The target was a KH domain-containing protein from Verrucomicrobiales.

Target sequence: METITAQLKDFIQYIALQFIKDPKMAELRIGHSGDNKVNFRLVLSQPDVATLIGRQGFTASTIRSLAKSAAEREGVKVNLRIHSHEEERQYTASLEAKAME

Starting antibody Fv, with the heavy (H:) and light (L:) chains each numbered sequentially: VH: QVQLVQSGAEVKKPGSSVKVSCKASGGIFRFEFFSWVRQAPGQGLEWMGGISPLENMINYAQKFQGRVTITADESTSTAYMELSSLRSEDTAVYYCARSEDPDYYYYFDVWGKGTTVTVSS VL: QSVLTQPPSVSAAPGQKVTISCSGSSSIMRNGYVSWYQQLPGTAPKLLIYDDNKRASGIPDRFSGSKSGTSATLGITGLQTGDEADYYCGTSGDSGTPTYVFGGGTKLTVL

All structures and binding effects described here were computed rather than measured.

The first variant combined H:R30I, L:G32L and L:Y33P. H:R30 had formed a salt bridge with target E87 and a hydrogen bond with Q90, L:Y33 had rested against target K77, and L:G32 had no stable contact. Predicted affinity fell, and the starting design remained the running best. No reliable pose emerged, but replacing a flexible glycine and adding a proline beside it may have distorted CDR-L1.

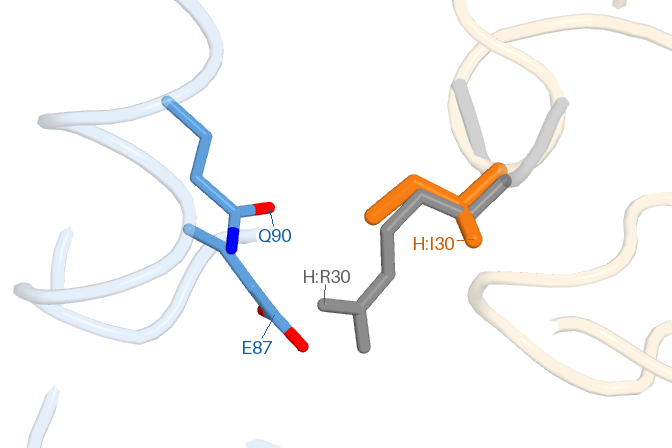
H:R30I beside target E87 and Q90, with the old side chain gray, the new one orange and target residues blue. The close-ups each come from a single predicted structure, whose polar contacts are dashed; the description keeps to bonds found in a majority of the models.

H:P102K replaced a CDR-H3 proline that lay against target R81. Predicted affinity dropped. The complex could not be placed with confidence; lysine plausibly loosened the loop while bringing a positive charge up to the arginine.

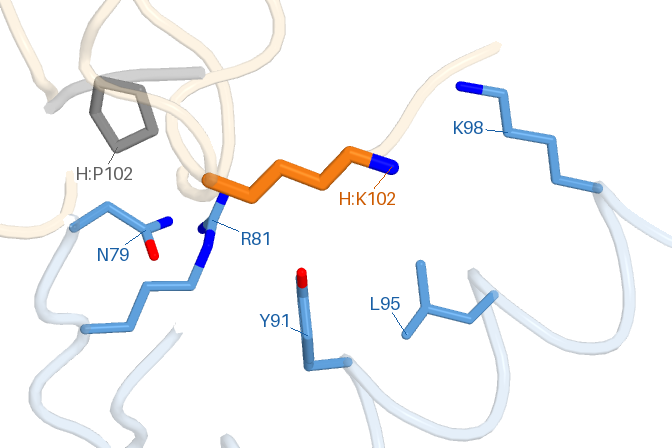
H:P102K overlaid on the earlier pose, near target N79, R81 and K98.

Next came H:S99G, L:N31S and L:S95Y. H:S99 had no steady partner, L:N31 touched target E72, and L:S95 touched target K68 and hydrogen-bonded to S69. Predicted affinity rose, making this the running best. L:S31 made a backbone hydrogen bond with E72, and L:Y95 lay against K68 and S69. Either contact, or the glycine's freedom in CDR-H3, could have helped.

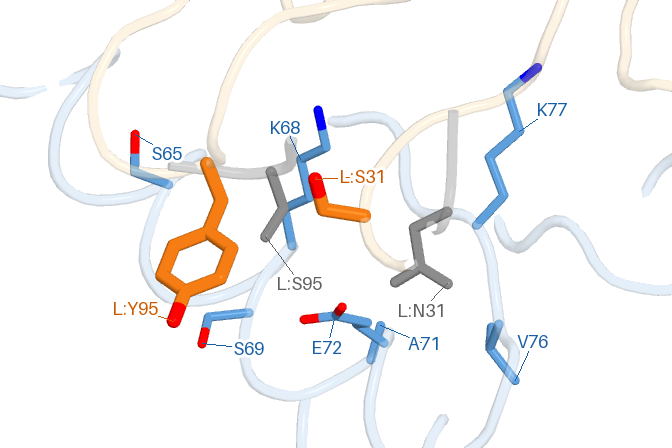
L:S95Y and L:N31S with target K68, S69 and E72.

On that background, H:F31Y, H:D101I and L:R30I changed a ring nestled among target H83, E87, Q90 and Y91, and the salt-bridge partners of target K37 and E72, respectively. The result was a steep fall in predicted affinity, with no dependable pose. Losing both charge pairs could account for it, as could forcing a hydroxyl into a snug site.

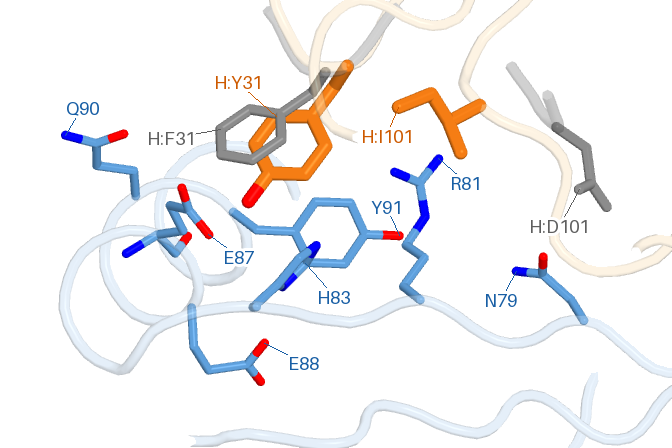
H:F31Y and H:D101I on the earlier pose, with target N79, H83, E87 and Y91.

H:Y104H, L:S31T and L:Y95I were tried together. H:Y104 had leaned on target R64 and K68, while the light-chain pair held their recent contacts with target E72, K68 and S69. Modelled affinity fell. L:I95 touched target S65 and S69, but H:H104 and L:T31 found no steady partners, suggesting that more was surrendered than replaced.

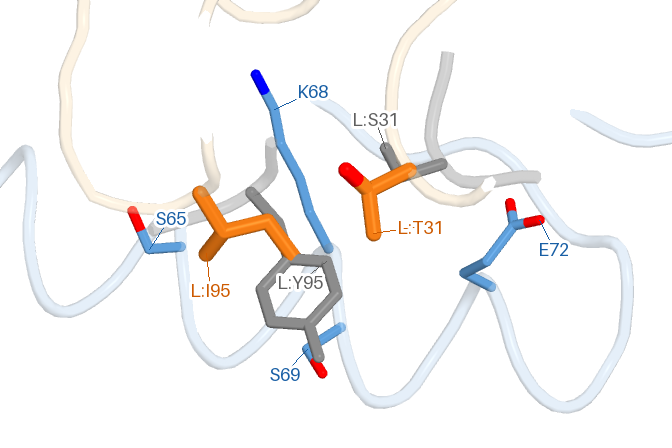
L:Y95I and L:S31T near target S65, K68, S69 and E72.

H:D101N neutralized the CDR-H3 aspartate paired with target K37. This lowered predicted affinity. The asparagine only grazed K37, and although H:D103 picked up a salt bridge to that lysine, it apparently did not compensate. With side-chain size nearly unchanged, charge was the likely difference.

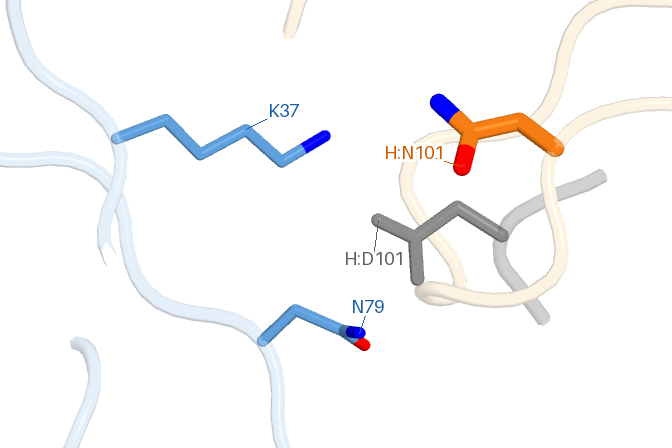
H:D101N beside target K37 and N79.

H:Y104R exchanged the ring lying on target R64 and K68 for arginine. Predicted affinity went down. The new side chain held no lasting contact, probably because these basic residues could accommodate a large aromatic ring along their aliphatic stems but repelled another cation. New contacts from H:D103 to target K68 and L:K54 to target D35 did not offset the loss.

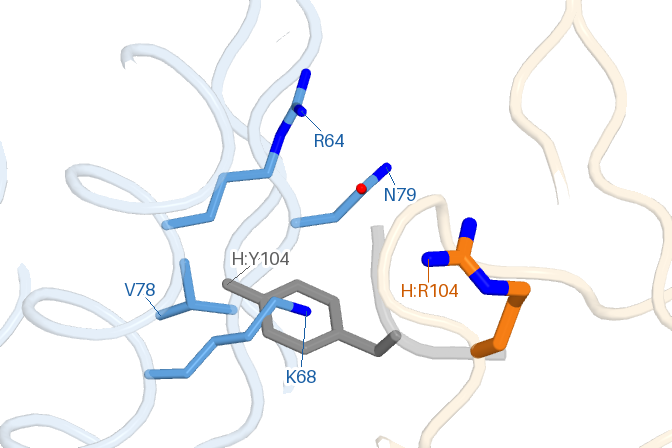
H:Y104R with target R64 and K68.

Another variant joined H:F33E, H:Y106L and L:S31K. H:F33 had no regular target contact, H:Y106 touched target K77, and L:S31 had its backbone hydrogen bond with target E72. Computed affinity fell sharply. Without a trustworthy pose the cause stayed unclear, though removing two aromatics may have undermined the heavy-chain loops.

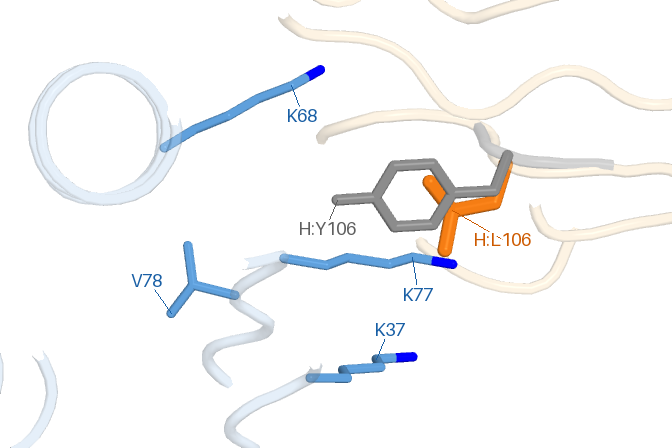
H:Y106L on the earlier pose, near target K37, K68 and K77.

H:R30P and L:Y33L came with the reversion L:Y95S. The outgoing residues had engaged target E87 and Q90, K77, and K68 and S69, respectively. Predicted affinity rose, and all three mutations entered the running best. L:L33 still touched K77, while H:P30 and L:S95 had no steady contacts. H:I28 gained target Y91, and H:M57 lost target G57. The contacts did not readily explain the rise; perhaps proline favorably shaped CDR-H1.

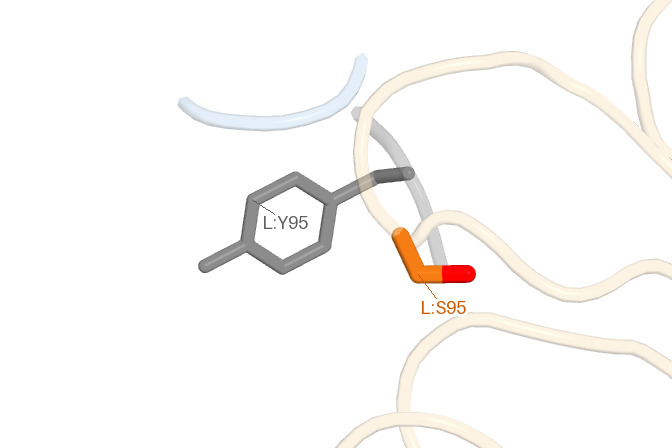
L:Y95S, with the earlier binder superimposed on the new pose.

H:D101S, H:Y105E and L:K54P followed. H:D101 had bonded to target K37 and N79, H:Y105 had covered target K68, K77 and V78, and L:K54 had skimmed target S33 and G34. There was a fall in predicted affinity. H:S101 merely brushed target N79 and R81, H:E105 scarcely reached K37, and L:P54 had no steady partner. The weakened CDR-H3 contacts seemed the likeliest cause.

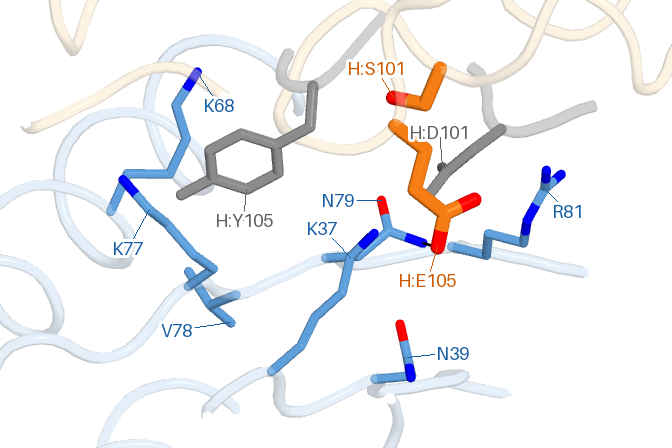
H:Y105E and H:D101S among target K37, K68, K77 and N79.

H:L54F, H:Y104S and L:S27E spanned three loops. H:L54 had sat against target E87, H:Y104 had touched target K68 and hydrogen-bonded to S61, and L:S27 had no consistent contact. Predicted affinity fell far below the running best. No convincing pose was found, leaving crowding at H:54 and loss of the H:104 ring as possible explanations.

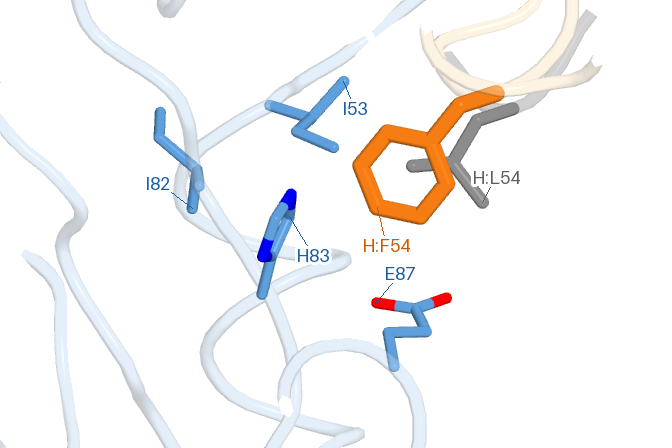
H:L54F near target I53, I82, H83 and E87.

H:F33L shrank a CDR-H1 residue that had no stable contact with the target. Predicted affinity rose substantially, and this became the running best. Leucine made no steady contact either, but the pose shifted. H:M57 regained target G57, H:Y106 settled against target K77, and L:D51 formed a salt bridge with that lysine. Meanwhile H:E100 released target R81 and K98, and H:Y105 left K77. The benefit was presumably indirect, with the smaller side chain letting the loops reseat.

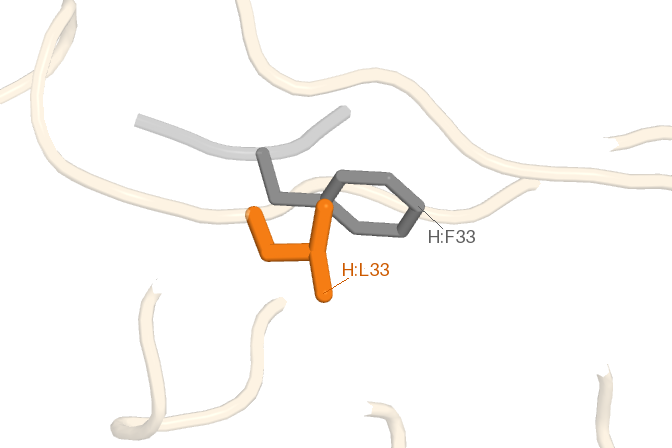
H:F33L, with no target residue near enough to show.

H:M57T, H:D103Y and H:Y104W were then combined. H:M57 had touched target G57, and H:Y104 target K68; H:D103 had salt bridges to target R64 and K68, contact with N79 and a hydrogen bond to the L80 backbone. Predicted affinity was essentially unchanged, so the running best stood. H:Y103 lay on target S61 and R64, and H:W104 across R64, S65 and K68. That aromatic packing may have balanced the losses, which included the G57 contact and the bonds from H:D101.

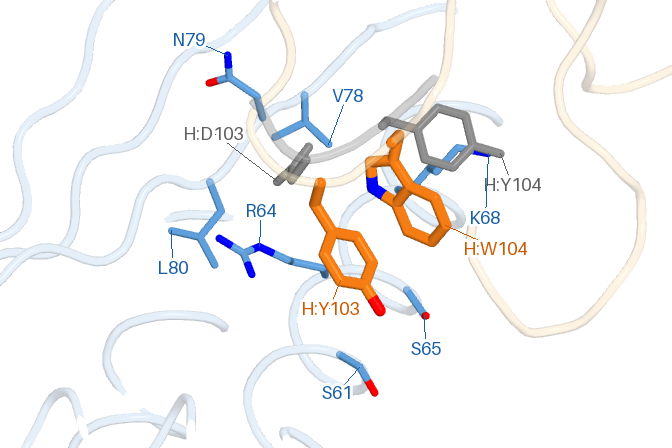
H:D103Y and H:Y104W with target S61, R64, S65 and K68.

H:F31N replaced the phenylalanine that sat among target H83, E87, Q90 and Y91 and shared a backbone hydrogen bond with R81. A large fall in predicted affinity followed. The pose was uncertain, but a small polar amide probably could not fill the ring's place.

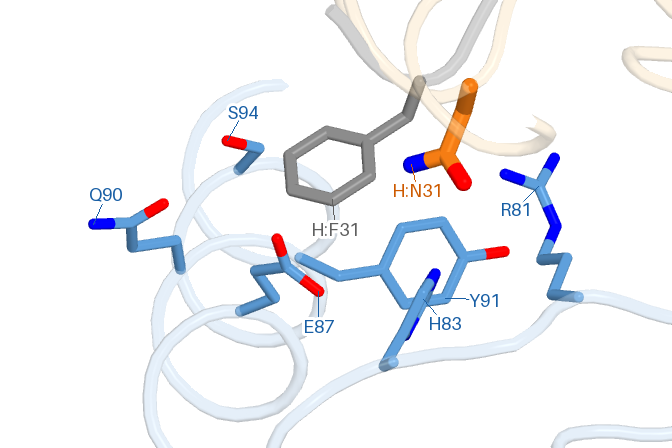
H:F31N on the earlier pose, amid target H83, E87, Q90 and Y91.

H:M57D put aspartate where the CDR-H2 methionine had met target G57. Predicted affinity fell heavily, and no reliable pose remained. Since other variants had tolerated losing this contact, the likelier problem was the cost of burying a charge against the target loop.

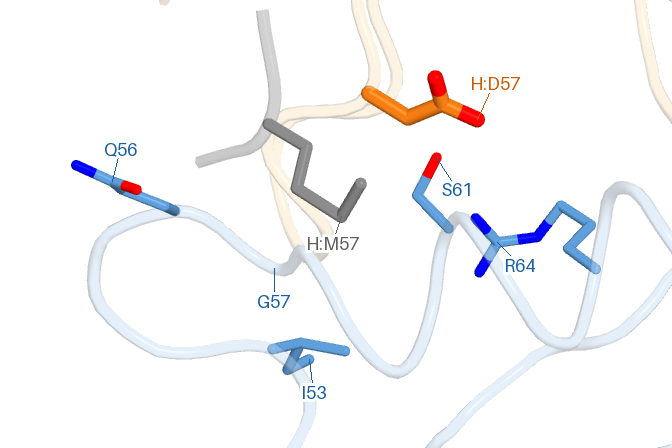
H:M57D near target Q56, G57 and R64.

The overall best was the design produced by H:F33L, which also carried H:R30P, H:S99G, L:N31S and L:Y33L. Its predicted affinity was far above the start, and its interface was modelled with confidence.

Final sequence: VH: QVQLVQSGAEVKKPGSSVKVSCKASGGIFPFELFSWVRQAPGQGLEWMGGISPLENMINYAQKFQGRVTITADESTSTAYMELSSLRSEDTAVYYCARGEDPDYYYYFDVWGKGTTVTVSS VL: QSVLTQPPSVSAAPGQKVTISCSGSSSIMRSGLVSWYQQLPGTAPKLLIYDDNKRASGIPDRFSGSKSGTSATLGITGLQTGDEADYYCGTSGDSGTPTYVFGGGTKLTVL

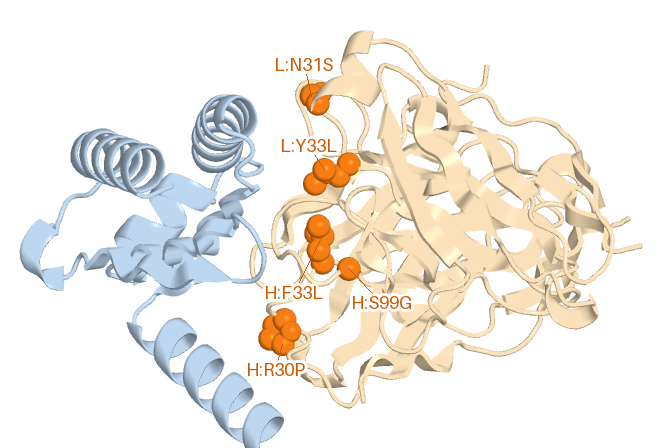
The final complex, with the target pale blue, the binder pale orange and mutated side chains as orange spheres.

Overall, the predictions favored phenylalanine at H:31 against the target's E87–Y91 helical surface, flanked by hydrophobic H:I28 and H:L54. They also favored acids facing the target's basic residues: H:D101 at K37, H:E55 at R64, H:D103 at R64 and K68, and L:D51 at K77. Only H:D101 among these was tested alone, and H:D103 was replaceable in one combination. Proline suited H:102 beside target R81, a large aromatic suited H:104 beside target K68, and leucine outperformed phenylalanine behind the interface at H:33. The changes they most clearly disfavored were a small polar residue at H:31, an acid at H:57, loss of charge at H:101, and positive charge at H:102 or H:104.